Q: The target is an aminotransferase class V domain-containing protein from a eukaryote.

Target sequence: TEQVSVKIKGVARFYRSRKKHLITTQTEHKCVLDSCRSLEAEGFQVTYLPVKKSGIIDLKELEAAIRPDTSLVSVMTVNNEIGVKQPIAEIGRICSSRKVYFHTDAAQAVGKIPLDVNDMKIDLMSISGHKIYGPKGTRPS

Starting minibinder: QPEEGAVLVIFKGKIYTVKNDEDMDVAAEELEKNGIDPEENEKALTLLLFAELLMEKYEERPEEEQ

Backbone model:
């Protein structure tokens, strides 16, 4: 009951916020792109940044795309389909300095590259349960 | 084979793991009870709502295609 009331009030504040702009990339996983499309249907605006020919985000284009109403940047850490690792630490610094929340889809990165959520200023991180388990689980580096 | 996932919410040095709607509700209650600054509670709730939306699409597989 109280949990429902808090969530209902939080949802109302979320959708009444003037910070209804999100930034992501064109090469994100389907679940992230689908979430963005769902938010667009609810009145959010989403900027889908192109990537460079290397597949890497252009950090200057990211900075230029951030608006006063930008609330979230979502960039995956690793895209195995195109063989790309994004500069997560640099993206985190930009988001933190501009007071924008930073989500990274790390489903293809956990256990393969070191991720320090505090050092990289990550606010939200998507993970896969299957990729956490194994000989190279979470290790400090 | 179904793929299980989670969204981690990192807030004020703590990590909240959200795998389903129940986890989100529990995390929201903990943040509300332990928060002493309304503005920080609002930020935490916003992050939890983004986490829920991300998990929603992760769980909405087209299993009922007819």

A: Every structure and binding outcome here is a computational prediction, not a measurement.

Q: The first design carries I10E, M24L, L45T and K57H. Binder Ile10 rests against target Val117, Ile122 and Asp123, Leu45 against target Val6, and Lys57 against target Asp34 and Ser35. Met24 has no lasting contact. What happens?

A: Computed binding goes down sharply. Glu10 keeps the backbone hydrogen bond to target Asp123, but puts like charges together and loses the hydrophobic contacts, while Thr45 lets go of target Val6. Both changes plausibly hurt.

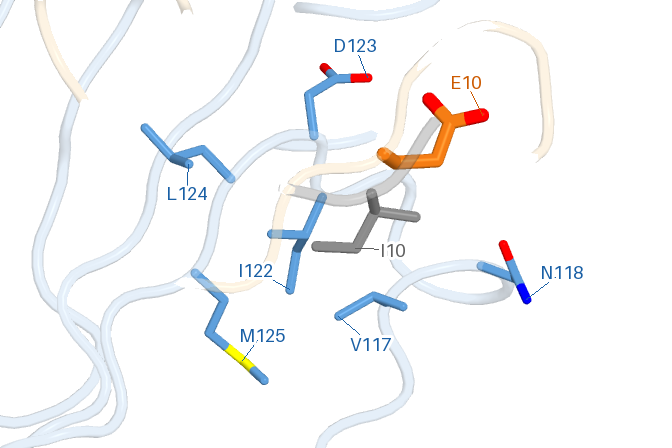
I10E near target Val117, Ile122 and Asp123, with the old side chain gray, the new one orange and target residues blue. These views use one predicted model apiece and draw its polar contacts as dashes; the discussion ignores those that don't recur across predictions.

Q: What about E32D, E42Y, A51F and E52D? Glu52 forms a salt bridge with target Lys7, Glu42 and Ala51 graze target Arg13 and Leu124 respectively, and Glu32 is free of the target.

A: The design is far inferior by the score, and its placement is unreliable. Phenylalanine may be too bulky at position 51, but no contacts are available to check that.

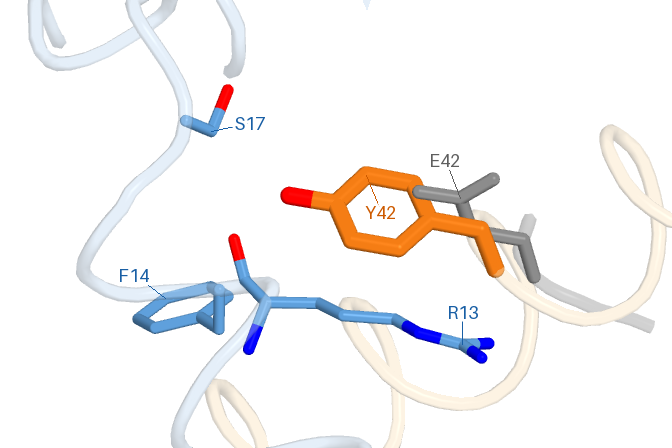
E42Y overlaid on the parent's pose, near target Arg13, Phe14 and Ser17.

Q: Next come A6P, I10F, E32V and L53A. Ala6 pairs its backbone with target Ile127 and leans against it, Ile10 occupies the patch around target Val117, and Leu53 meets target Ser35 and Leu39.

A: This comes out behind in the prediction. The binder moves, and although Phe10 reaches target Met125, Pro6 no longer nestles against target Ile127 and Ala53 loses target Leu39. Proline lacks a backbone NH, so it may suit this paired strand poorly.

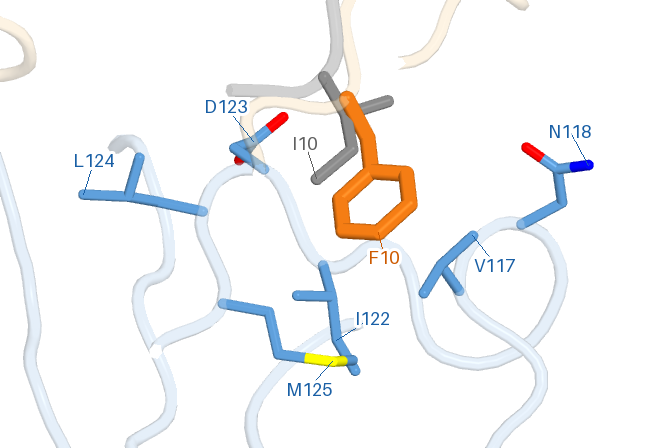
I10F among target Val117, Ile122, Asp123 and Met125.

Q: How do A28V and L49M fare? Ala28 makes no regular target contact, while Leu49 lies against target Gly10, Val11 and Phe14.

A: Computed binding goes up, and this design becomes the parent. Met49 keeps target Val11 and Phe14, binder Leu45 picks up target Gly10, and binder Glu39 gains a backbone hydrogen bond with target Arg13. Flexible methionine may let the helix settle better, though Val28 could contribute from outside the interface.

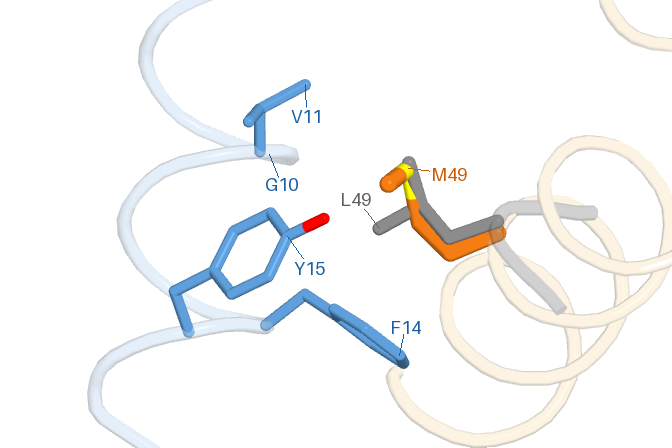
L49M beside target Gly10, Val11 and Phe14.

Q: Consider E3P, A6E, R61E and E64A. Glu3 touches target Gly129, Ala6 pairs with target Ile127, and Arg61 contacts target His29 and forms a salt bridge with target Asp105. Glu64 has no settled partner.

A: The set is computed to be unfavorable. Glu6 keeps its pairing, but Pro3 and Glu61 only brush the target. Reversing the charge at position 61 removes the salt bridge, a likely part of the cost.

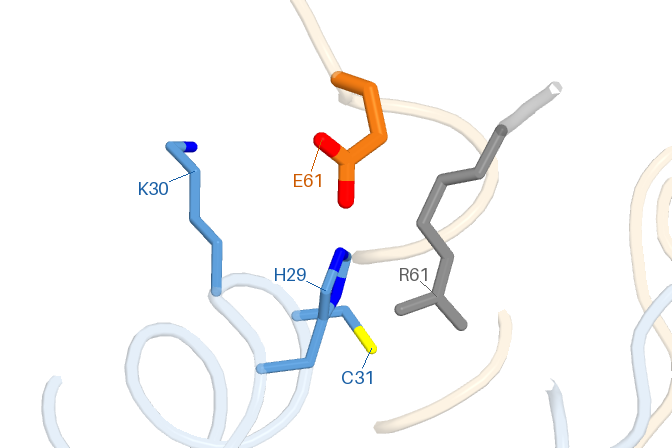
R61E near target His29, Lys30 and Cys31, with the old binder overlaid on the new pose.

Q: And A6E with I10F alone? Ala6 sits on target Ile127, and Ile10 on target Val117, Ile122, Asp123 and Leu124.

A: The pair underperforms in silico. Both backbone pairings survive, but the binder repositions, Phe10 trades target Leu124 for Met125, and binder Leu8 loses its side-chain contact with that methionine. The ring may crowd its neighbor, or the new charge may sit badly beside target Ile127.

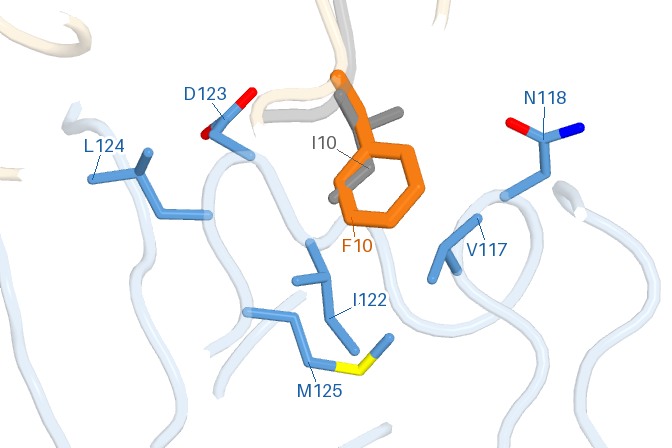
I10F beside target Val117, Leu124 and Met125.

Q: Suppose A6E comes with V9I, L53A and E64A. Besides Ala6 on target Ile127, the parent has Val9 on target Leu124, Leu53 on target Phe14 and Leu39, and Glu64 unengaged.

A: That design is inferior by the score. Glu6 and Ile9 keep their partners, but Ala53 reaches only target Ser35. In the altered pose, binder Glu42 gains a salt bridge to target Arg18 while binder Lys43 loses one to target Asp123. Every design with A6E has fallen behind, though always with other mutations present.

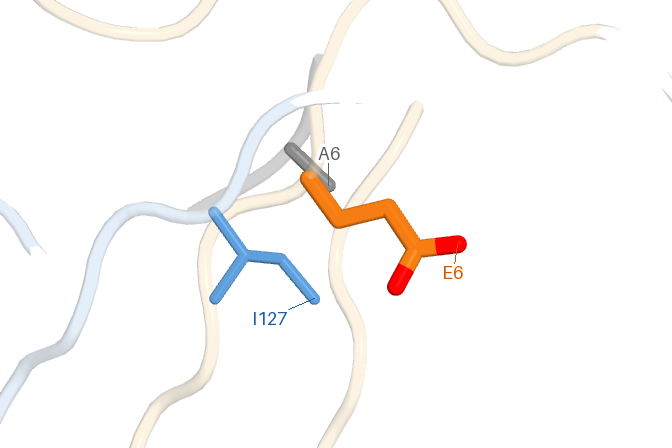
A6E next to target Ile127.

Q: What do Q1E, K43V, A51I and E64I do? Lys43 lies along target Tyr101 and forms the salt bridge with target Asp123. Ala51 skims target Leu124, and Gln1 and Glu64 hold nothing consistently.

A: They come out far behind in the prediction. Val43 touches target Lys19 and Tyr101 but cannot form the salt bridge. Ile51 presses on target Leu124, and binder Thr46 and Leu47 lose target Tyr101 and Asp123 respectively. Lost charge and added bulk may together displace the helix.

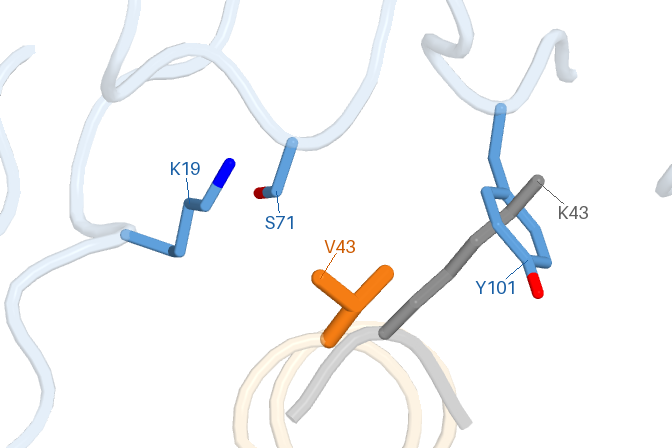
K43V near target Lys19, Ser71 and Tyr101, with the old binder overlaid on the new pose.

Q: Take L8Y and K43N. Leu8 pairs its backbone with target Met125 and fits against that residue and Ile127, while Lys43 holds target Tyr101 and Asp123.

A: Computed binding goes down steeply, with no dependable pose. Tyrosine may be too large and polar for the leucine's site, and asparagine cannot supply lysine's charge.

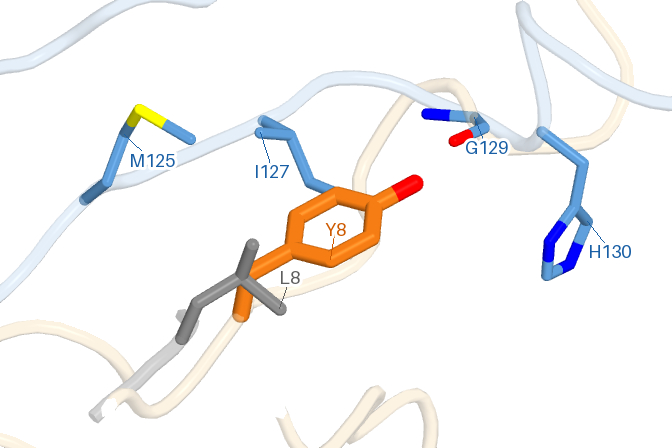
L8Y overlaid on the parent's pose, near target Met125 and Ile127.

Q: Is L47F with E63H any different? Leu47 sits among target Tyr101, Asp123 and Leu124, and Glu63 has no regular partner.

A: It also underperforms badly in silico. Phe47 keeps the same neighbors, yet the binder moves, its Lys43 loses the salt bridge, and its Thr46 and Met49 lose target Tyr101 and Val11 respectively. The rigid ring probably pushes the helix out of place.

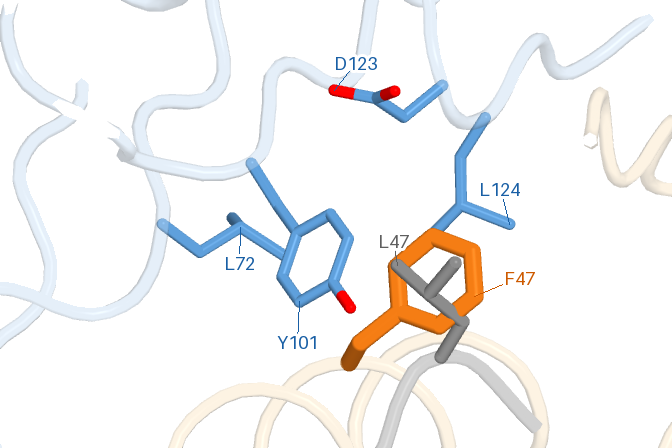
L47F among target Leu72, Tyr101, Asp123 and Leu124.

Q: Now E3P, E42P, K57I and R61E. Glu3 meets target Gly129, Lys57 meets target Asp34 and Ser35, and Arg61 engages target His29 and Asp105. Glu42 is unattached.

A: The combination is computed to be unfavorable. Ile57 touches target Val32 and Ser35, Glu61 touches target Cys31, and the binder settles differently, without its salt bridges to target Asp105 and Asp123. Removing positive charges near target aspartates may cost binding, and Pro42 could disturb the helix.

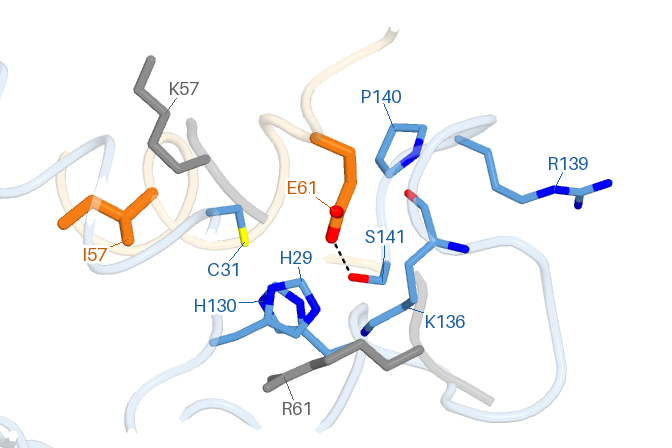
K57I and R61E with target His29, Cys31 and Arg139.

Q: How about V7W, M49W, K57L and R61I? Val7 touches target Leu124 and Met49 touches target Val11 and Phe14, while Lys57 and Arg61 lie by target Asp34 and Asp105 respectively.

A: By the score, this is much inferior. Trp7 spreads across target His103, Leu124 and Ser126, while Trp49 moves to target Ala12, Arg16 and Phe44. Leu57 and Ile61 find contacts but carry no charge. The large rings seem to force a different fit.

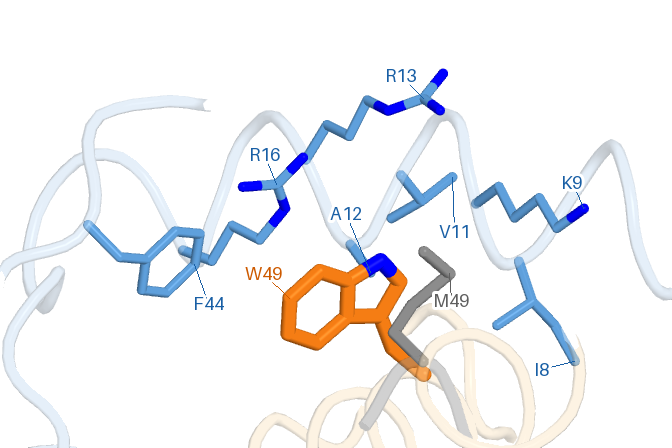
M49W near target Val11, Ala12, Arg16 and Phe44.

Q: What follows from E4T and D25W? Glu4 pairs its backbone with target Gly129, and Asp25 has no stable target contact.

A: Computed binding goes down. Thr4 keeps the pairing and Trp25 reaches target Thr1, Gln3 and Val4. However, binder Glu39, Leu45 and Met49 lose target Arg13, Gly10 and Val11 respectively, so the new contact may come at the expense of older ones.

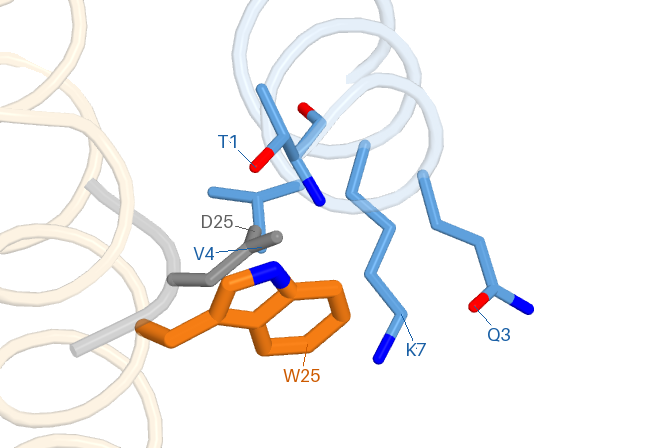
D25W beside target Thr1, Gln3 and Val4.

Q: And V9P with E64D? Val9 rests on target Leu124, while Glu64 stays clear of the target.

A: The prediction puts it far behind and cannot place the binder reliably. Proline probably distorts the strand between binder Leu8 and Ile10, both of which hydrogen-bond to the target's backbone.

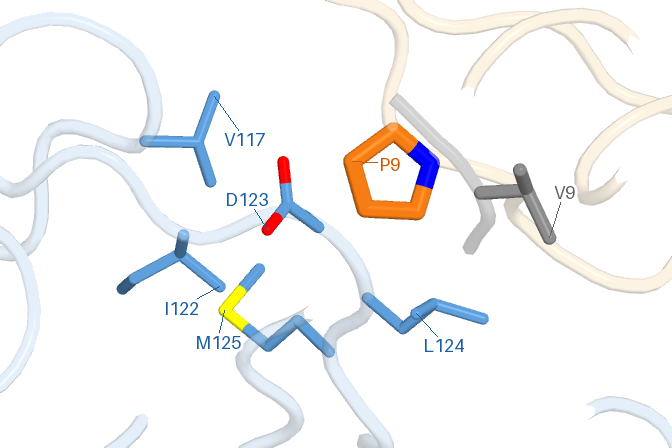
V9P near target Asp123, Leu124 and Met125.

Q: The next design has G5Y, V7L, F11L and K14R. Gly5 lightly touches target Ile127, Ser128 and Gly129, and Val7 contacts target Leu124. Phe11 and Lys14 have no persistent partners.

A: It outperforms the parent in silico and replaces it. Tyr5 and Leu7 both reach target Ser126, with Leu7 keeping target Leu124. Arg14 hydrogen-bonds to the backbone of target Gly137 and lies along target Thr138 and Arg139, despite the like charge. Leu11 stays unengaged. The pose adjusts and some contacts with target Ile122 and Leu124 go, but broader coverage plausibly outweighs that. No single mutation can be credited.

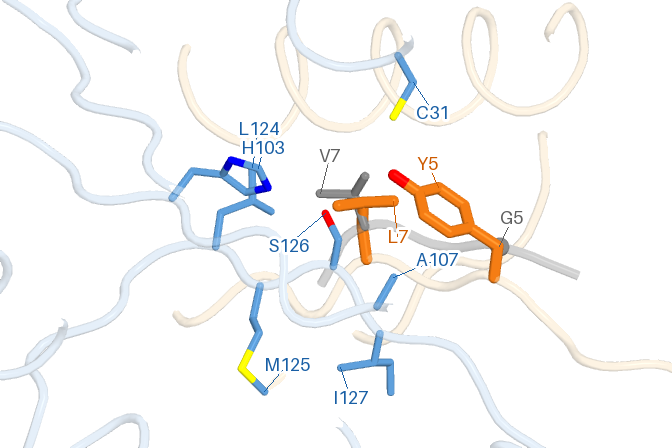
V7L and G5Y near target Leu124, Ser126 and Ile127.

Q: On this parent, what of L7M, I10V, D25F and A51L? Leu7 covers target Leu124 and Ser126, Ile10 meets target Val117 and Asp123, Asp25 brushes target Thr1 and Val4, and Ala51 touches target Leu124.

A: These are computed to be strongly unfavorable. Met7, Val10 and Leu51 keep the same partners, and Phe25 finds none. Binder Phe50 loses target Leu124, perhaps crowded by Leu51, but the contacts hardly explain so large a drop.

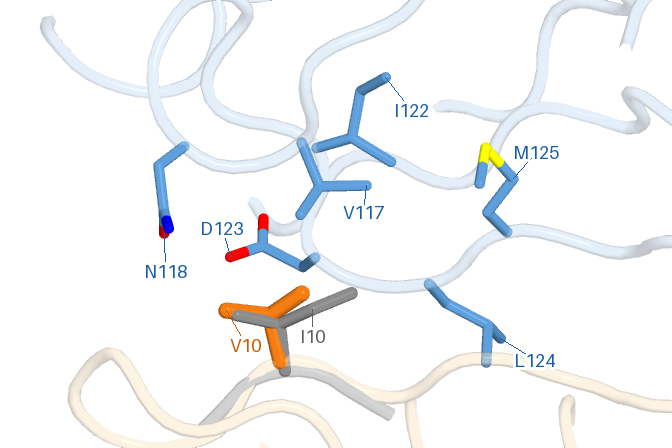
I10V beside target Val117, Ile122 and Asp123.

Q: What about E52D with L53A? Glu52 grazes target Ser5, and Leu53 lies against target Ser35 and Leu39.

A: Computed binding is essentially unchanged, so the parent stays. Asp52 forms a salt bridge with target Lys7, while Ala53 gives up the leucine's contacts and makes a backbone hydrogen bond with target Ser35. Gains and losses may cancel, and these mutations may not be what held back the earlier designs carrying them.

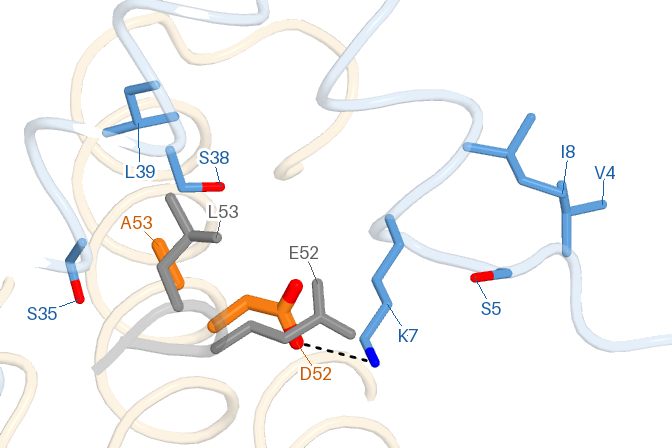
L53A and E52D near target Lys7, Ser35 and Leu39.

Q: Then Q1E, A6L, T17W and K57E? Gln1 skims target His130, and Thr17 skims target Ile132 and Gly134. Ala6 pairs with target Ile127 and touches target Ile132. Lys57 lies along target Cys31, Asp34 and Ser35 and hydrogen-bonds to target Ser38.

A: The design underperforms heavily in silico, and its pose is uncertain. Leu6 and Trp17 might crowd target Ile132, and Glu57 could repel target Asp34.

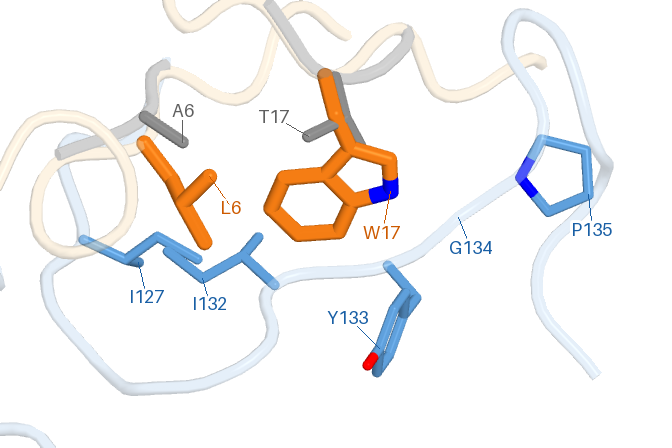
T17W and A6L overlaid on the parent's pose, near target Ile127, Ile132 and Gly134.

Q: How do V9T, R14Y, L47I and L48V compare? Val9 touches target Leu124, Arg14 holds the target loop from Gly137 to Arg139, Leu47 meets target Tyr101 and Asp123, and Leu48 brushes target Ile8.

A: They come out well behind in the prediction, without a trustworthy placement. Possible causes are the polar Thr9 beside a leucine, the loss of arginine's hydrogen bond, and adjacent beta-branched residues weakening the helix.

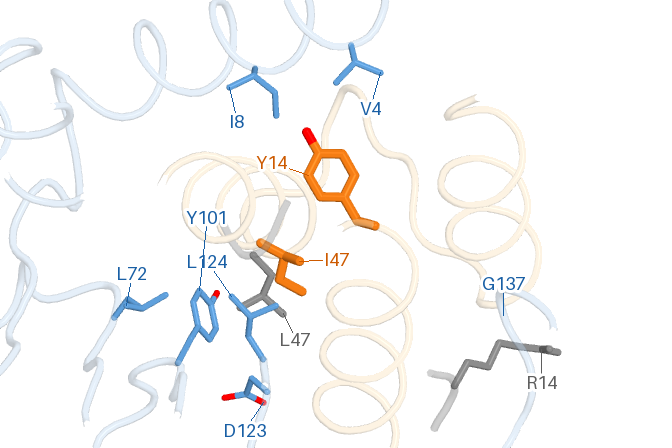
R14Y and L47I overlaid on the parent's pose, with target Tyr101, Asp123 and Gly137.

Q: Which design is best overall?

A: The one carrying A28V and L49M together with G5Y, V7L, F11L and K14R. It is far superior to the start by the score, and its interface is predicted with confidence.

Final sequence: QPEEYALLVILKGRIYTVKNDEDMDVAVEELEKNGIDPEENEKALTLLMFAELLMEKYEERPEEEQ

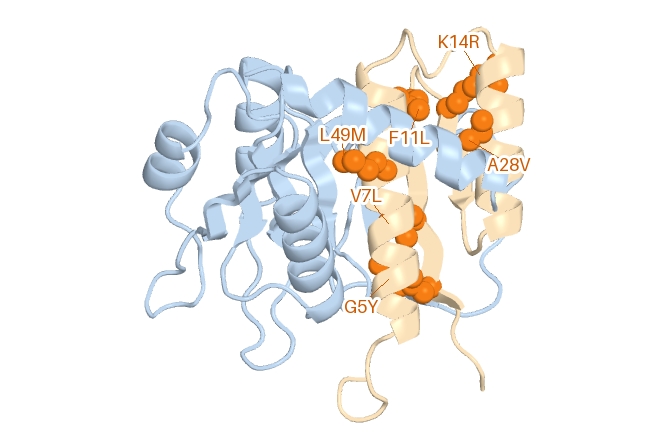
The whole final complex, with the target pale blue, the binder pale orange and side chains that differ from the start as orange spheres.

Q: What does this target want from a binder?

A: The predictions favor a strand that pairs binder positions 4, 6, 8 and 10 with target Gly129, Ile127, Met125 and Asp123. They prefer small alanine at 6, aliphatic side chains from 7 to 10, and tyrosine at 5 over target Ser126. On the second strand, binder Arg14 and Ile15 hydrogen-bond to the target backbone around Gly137.

On the helix, they favor Leu47 against target Tyr101, flexible Met49, now by target Phe44, and a small Ala51. Binder Phe50, never varied, sits among target Leu22, Leu39, Leu72 and His103. Lysines at 43 and 57 suit target Asp123 and Asp34, while positions 52 and 53 tolerate some change.

The predictions disfavor proline in the paired strand, acidic residues beside those aspartates, and extra bulk at positions 6, 8, 10, 47 and 51. Because the mutations come in groups, these preferences are inferences from patterns across designs.